Student: A phenylalanine on a helical stretch of the target lies amid the residues this nanobody covers. The target is a von Hippel-Lindau disease tumour suppressor beta domain-containing protein from Nostocales, possibly just one domain of it.

Target sequence: MLKFTHFNLAIISSTWLSCTISAGVPAANAQSKQCESEFVSISRSGKIATEITFINQRNASVRLYWLDYSGQRKFYALIAPSNRITQSTYVTHPWVITDSKNNCLGVYYPDGQPRIVEIL

Starting nanobody: QVQLVESGGGSVQAGGSLRLSCAASGSSISEYRMAWFRQAPGKGREGVAVIFFTAKYGDAVKGRFTISQDNAKNTLYLQMNSLKPEDTAMYYCAAYQAYSGSTYDSYGTDNAYWGQGTQVTVSS

Predicted starting complex, target first:
Amino acid sequence: MLKFTHFNLAIISSTWLSCTISAGVPAANAQSKQCESEFVSISRSGKIATEITFINQRNASVRLYWLDYSGQRKFYALIAPSNRITQSTYVTHPWVITDSKNNCLGVYYPDGQPRIVEIL
Amino acid sequence: QVQLVESGGGSVQAGGSLRLSCAASGSSISEYRMAWFRQAPGKGREGVAVIFFTAKYGDAVKGRFTISQDNAKNTLYLQMNSLKPEDTAMYYCAAYQAYSGSTYDSYGTDNAYWGQGTQVTVSS
């Protein structure tokens, strides 16, 4: 049962139409909700090996953390502007990207195919 | 896919107890990371407890609150003991998919189903 939709590029603004009444900044709201999920993100024993690539599109370095089996951040890498890192991992292993002050920028789960994440 | 309805909120004096319930329909809660979040006026929403095989708690509630679930009743619970005025908030039940990466949107938002919330007010 493979869906041909690892990302919905055609729906760049899919939630945009239904959430247009919000006066807030949509990107900040989306990041806030994603970082809210860090609390519920805990690694489970891996069974499906994969990889995840982080591409830093920001003009400042970001920090890459693995959320361990207790949901605690474990530091893995600093990613300089315009650089990327490809991390071998498992589908059940969430990762966190932070700014230099360790504020969460996003929480990411790998999937069954190699995944590319652009950090904006 | 899953609908969540919280209940059991109310007003209580400091030191008291409340038990929140989250009734689920449409899907079994056993297939989700089930969680409680709370939001006080003027503050961001924060994690209270999550259960997925084992339980994890926010630092502010550790030792006072207990998350549990009854799969036969498809219901999530939050037992809240030794309540403090700082626990005053709207409490939300949430169901997160176990493997959320394959359904990421373009902003990387983890998908969850949310209840409407139940108010807890703790007076000193």

Tutor: That is the target's Phe39, numbering each chain sequentially rather than by an antibody scheme. The structures here are models, so every effect on binding is a prediction too. Each round mutates the template, meaning the best design so far.

Student: The binder's Tyr96, in CDR3, rests against the target's Ser37 and Val40. What would you expect from Tyr96Gln?

Tutor: Expect much weaker binding. Glutamine only grazes Val40, the pose shifts, and the binder's Phe37 leaves the target's Phe39. New backbone hydrogen bonds elsewhere do not compensate, suggesting that tyrosine fits this helix closely. The template stays.

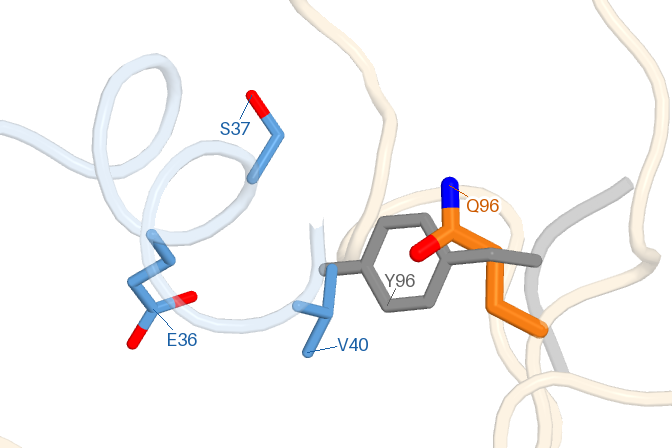
Tyr96Gln beside the target's Glu36, Ser37 and Val40, with the old side chain gray, the new one orange and target residues blue. Here and below, any dashes link polar atoms that lie close in one sampled model; the description keeps to bonds found in a majority of the models.

Student: In CDR2, Phe53 lies against the target's Arg44, while Tyr57 brushes its Phe39. Rate Phe53Trp with Tyr57Arg: helps, hurts or neutral?

Tutor: Neutral in the model, so neither is kept. Tryptophan still meets Arg44, and the new arginine finds no steady partner. As the pose moves, the binder's Phe52 trades Arg44 for Val40 and Ile42. Gains and losses may simply cancel.

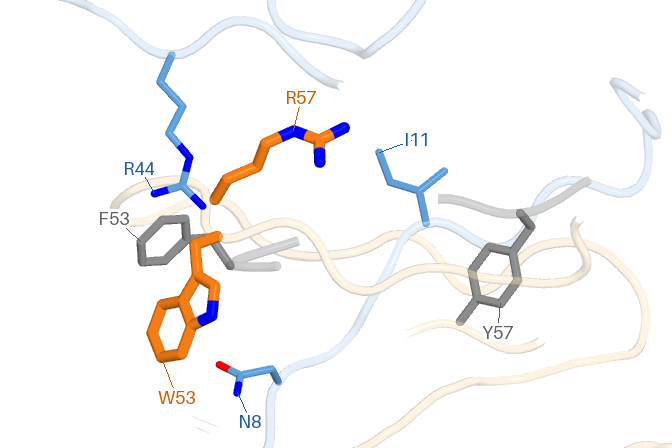
The Phe53Trp and Tyr57Arg variant, with the target's Asn8, Ile11 and Arg44.

Student: CDR3's Thr109 hardly reaches the target's Gln34. Up, down or flat after Thr109Gly?

Tutor: Predicted binding goes up, and this becomes the template. Glycine only skims the target's Ser37, so direct contact explains little. The pose shifts, perhaps because losing a branched side chain lets the loop settle differently.

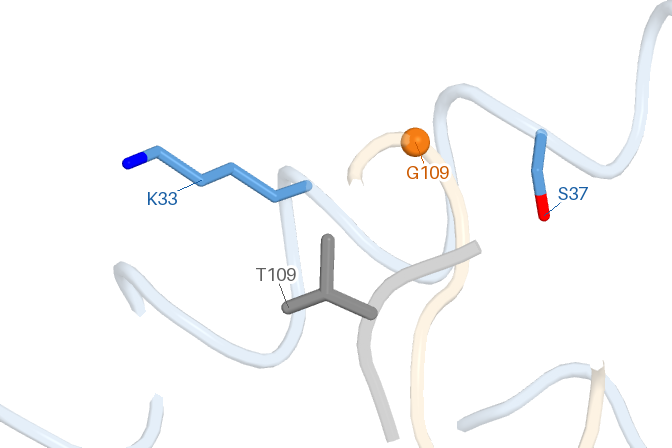
Thr109Gly near the target's Lys33 and Ser37.

Student: Back to Tyr96, still against the target's Ser37 and Val40. Say whether Tyr96Phe hurts or helps.

Tutor: It is predicted to hurt badly, and is dropped. The ring keeps both contacts, though the binder's Tyr99 loses a contact with the target's Arg44. The missing hydroxyl seems important, but the interface contacts do not reveal why.

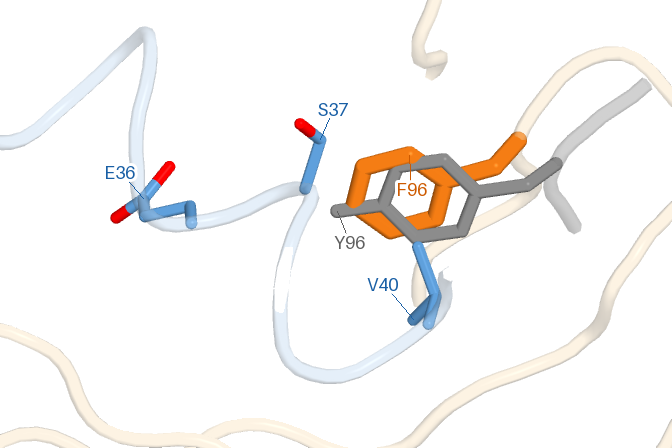
Tyr96Phe with the target's Glu36, Ser37 and Val40.

Student: Ser102, in CDR3, has no steady partner on the target. Might Ser102Leu make a weaker binder?

Tutor: Yes, weaker by prediction, so serine stays. Leucine reaches the target's Ile48, but the pose changes. Possibly that hydrophobic contact comes at the cost of a better overall fit.

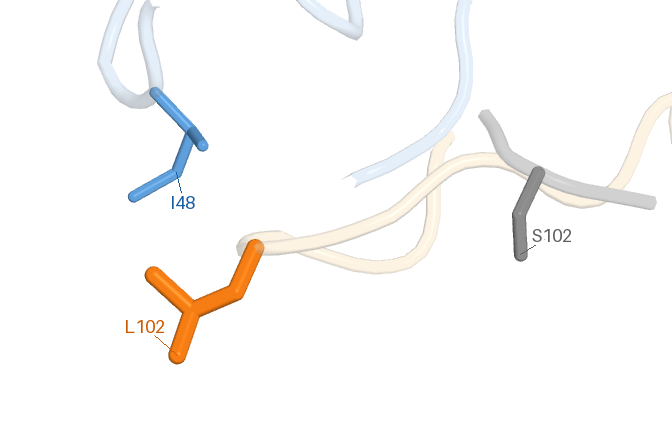
Ser102Leu and the target's Ile48.

Student: Could you tell me whether Tyr96Ala, removing the ring that covers the target's Ser37 and Val40, improves affinity?

Tutor: No, computed affinity drops sharply, and the template stands. Alanine retains Val40 but loses Ser37, and the binder shifts. A methyl group apparently cannot replace tyrosine's combination of ring and hydroxyl.

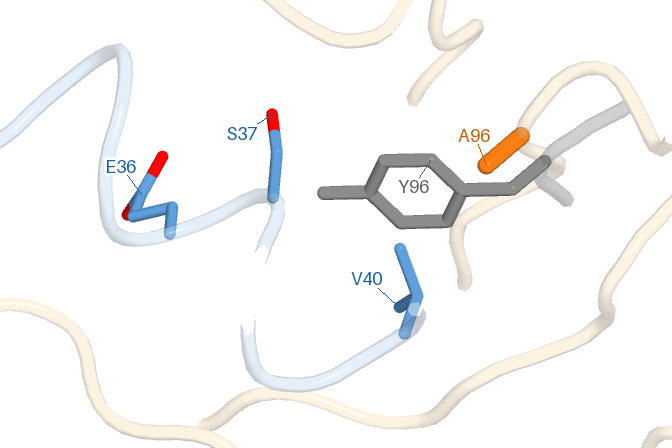
Tyr96Ala alongside the target's Glu36, Ser37 and Val40.

Student: Gly101, also in CDR3, lightly touches the target's Val91. What should I expect from Gly101Ile?

Tutor: Weaker binding, most likely, so it is set aside. Isoleucine merely brushes the target's Ile48. It may restrict the loop's backbone while offering little packing in return.

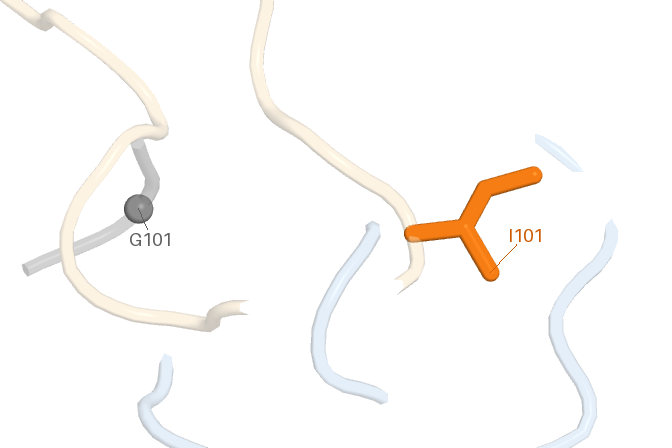
Gly101Ile, with no target residue near enough to draw.

Student: Ser28 in CDR1 has no stable target contact, and Asp110 in CDR3 now just grazes the target's Lys33. How do you rate Ser28Pro with Asp110Leu?

Tutor: The pair helps in the model and joins the template. Proline stays off the target. In a shifted pose, Leu110 lies against the target's Tyr109 and hydrogen-bonds through its backbone to Ser37. The binder's Ser100 also meets Tyr109, while the backbones of its Tyr107 and Gly109 bond to the target's Gln34 and Val107, respectively. Leucine plausibly suits that aromatic surface better than aspartate, but neither mutation appears alone, so the credit cannot be divided.

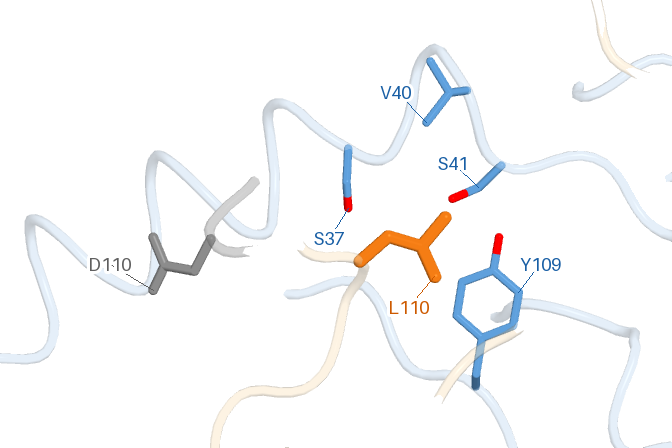
Asp110Leu among the target's Ser37, Val40, Ser41 and Tyr109.

Student: CDR3's Ser106 skims the target's Tyr108. Is binding up, down or flat with Ser106Asp?

Tutor: Flat, as modelled, and serine remains. Aspartate approaches the target's Arg115 without forming a salt bridge, and Leu110 loses its bond to Ser37. A nearby opposite charge seems insufficient for a gain.

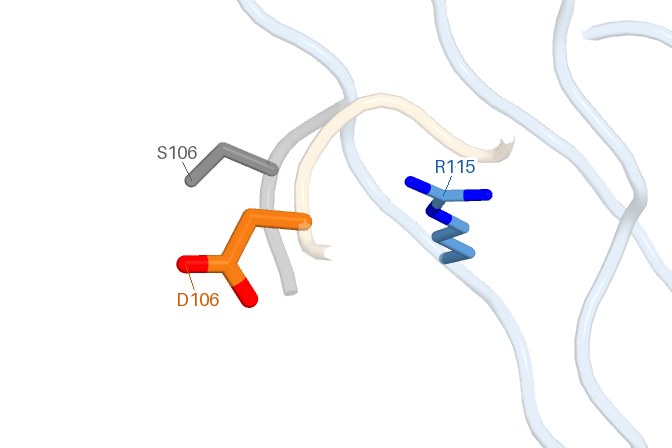
Ser106Asp near the target's Arg115.

Student: Phe52 in CDR2 leans on the target's Arg44, and Asp105 in CDR3 is just within reach of its Arg115. Does Phe52Asn with Asp105Tyr hurt or help?

Tutor: It hurts predicted binding, so both are discarded. Asn52 hydrogen-bonds to Arg44, while Tyr105 finds no lasting contact. The binder's Arg33 loses its bond to the target's Tyr109 and sits near Arg44, where like charges may repel. Gly109 loses its backbone bond too. This round alone cannot apportion the blame.

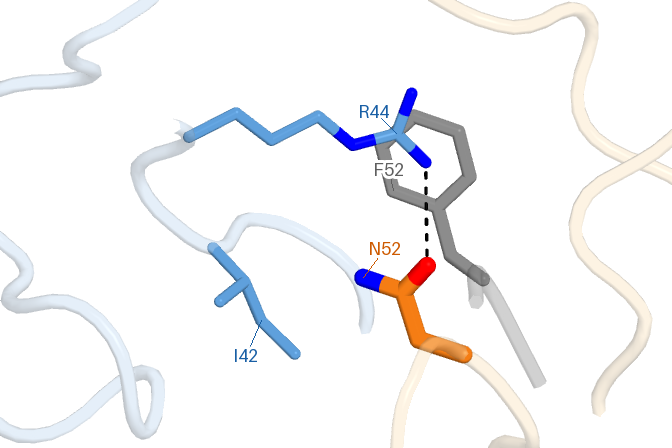
Phe52Asn with the target's Ile42 and Arg44.

Student: Tyr107 in CDR3 rests on the target's Ala30 and bonds through its backbone to Gln34. I wonder whether Tyr107Pro, together with Phe52Asn at the Arg44 contact, weakens binding.

Tutor: Yes, the prediction is far weaker, and the template holds. Asn52 again bonds to Arg44, but Pro107 loses steady contact, the pose moves, and Gly109 and Leu110 lose their backbone bonds. Proline has neither an aromatic ring nor a backbone NH, and may distort this stretch, though the asparagine could share responsibility.

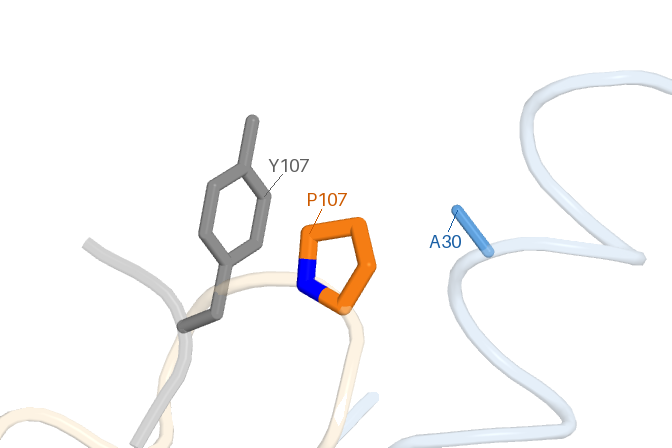
Tyr107Pro near the target's Ala30.

Student: With Phe53 on the target's Arg44 and Tyr96 on its Ser37 and Val40, would Phe53Leu plus Tyr96Arg improve affinity?

Tutor: No, expected affinity falls steeply, and neither is retained. The model cannot place this binder reliably, so there are no new contacts to interpret. Earlier rounds make losing Tyr96 a suspect, but leucine's part is unknown.

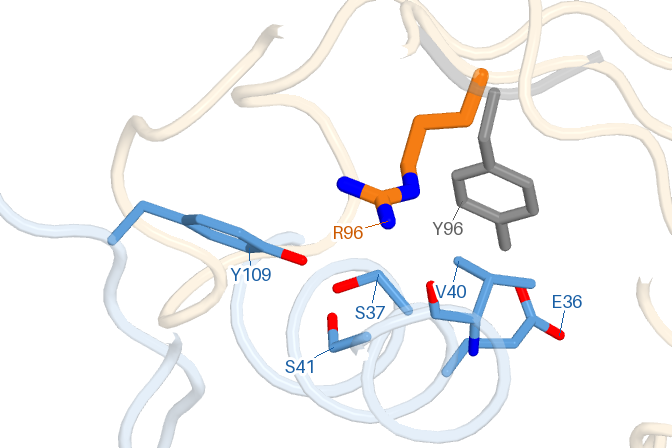
Tyr96Arg overlaid on the template's pose, with the target's Glu36, Ser37, Val40, Ser41 and Tyr109.

Student: Asp105 still only brushes the target's Arg115. What would you expect of Asp105Asn?

Tutor: Probably stronger binding, and it becomes the template. Asparagine touches Arg115 just as faintly, so the contacts do not explain the gain. Perhaps a neutral side chain of similar size suits the loop better.

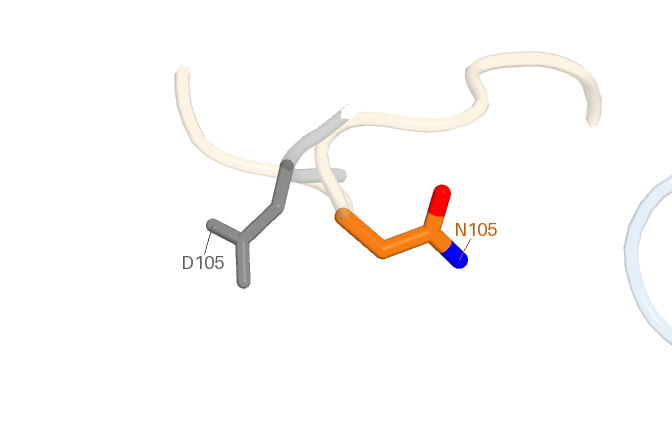
Asp105Asn, with no target residue close enough to show.

Student: Rate Phe52Asn alone, replacing the ring that lies against the target's Arg44.

Tutor: It hurts, by prediction, so phenylalanine stays. The hydrogen bond to Arg44 forms, but the binder's Arg33 again sits near that positive charge, and Lys56, Ser100 and Leu110 each lose an interaction. An aromatic face seems to serve this arginine better than an amide, perhaps also keeping the charges apart.

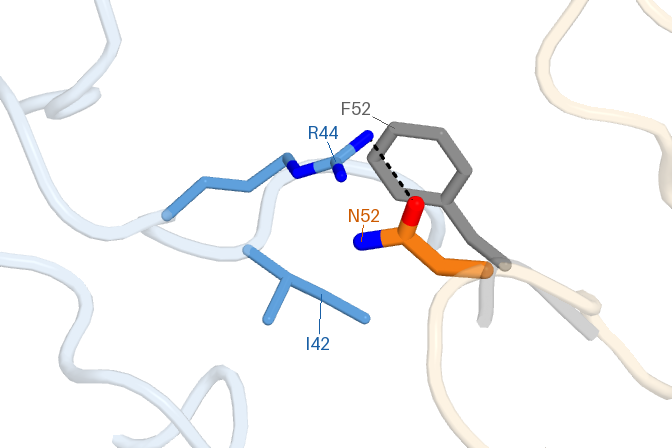
Phe52Asn beside the target's Ile42 and Arg44.

Student: Arg33, in CDR1, hydrogen-bonds to the target's Tyr109 and Val40 backbone. Up, down or flat for Arg33Ser?

Tutor: Far down in the prediction, so arginine is kept. Serine makes no steady contact, presumably being too short. The pose shifts, Phe53 leaves Arg44, and Lys56 and Gly109 lose bonds to the target's backbone, suggesting that Arg33 positions the wider interface.

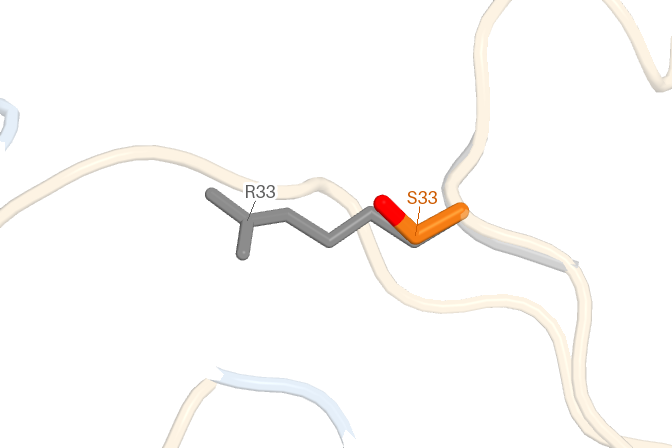
Arg33Ser, with no target residue within drawing range.

Student: Which design comes out best?

Tutor: The template carrying Ser28Pro, Asp105Asn, Thr109Gly and Asp110Leu. It is predicted to bind far better than the start, with a confidently modelled interface.

Final sequence: QVQLVESGGGSVQAGGSLRLSCAASGSPISEYRMAWFRQAPGKGREGVAVIFFTAKYGDAVKGRFTISQDNAKNTLYLQMNSLKPEDTAMYYCAAYQAYSGSTYNSYGGLNAYWGQGTQVTVSS

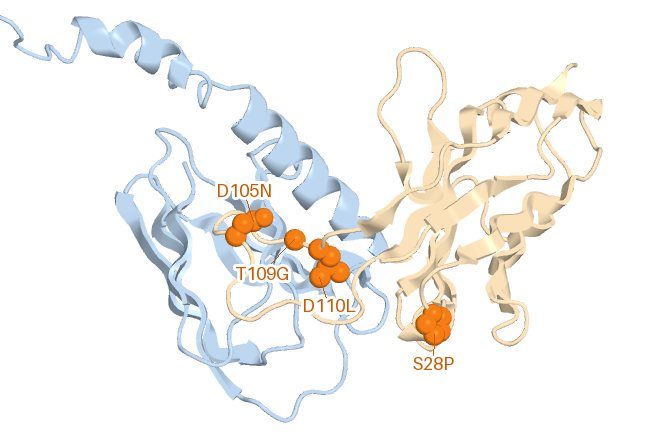
The final complex, with the target pale blue, the binder pale orange and the mutated side chains as orange spheres.

Student: So what does this target want from a binder?

Tutor: The predictions favor tyrosine specifically at binder position 96, over the target's Ser37 and Val40, and the long reach of Arg33 to the target's Val40 backbone and Tyr109. They favor aromatic rings at 52 and 53 against Arg44, with tryptophan apparently tolerated at 53.

In CDR3, they favor glycine at 109 and asparagine at 105. Leu110 against the target's Tyr109 and Tyr107 against its Ala30 also look useful, though their evidence comes from paired mutations. The binder's Phe37, Val50 and Lys56 cover the target's Phe39, and its Arg45 forms a salt bridge with Glu36, but no round mutates those positions.

The models argue against replacing Tyr96, shortening Arg33, trading the ring of Phe52 for an amide, adding hydrophobic bulk at 101 or 102 and, less certainly, placing proline at 107.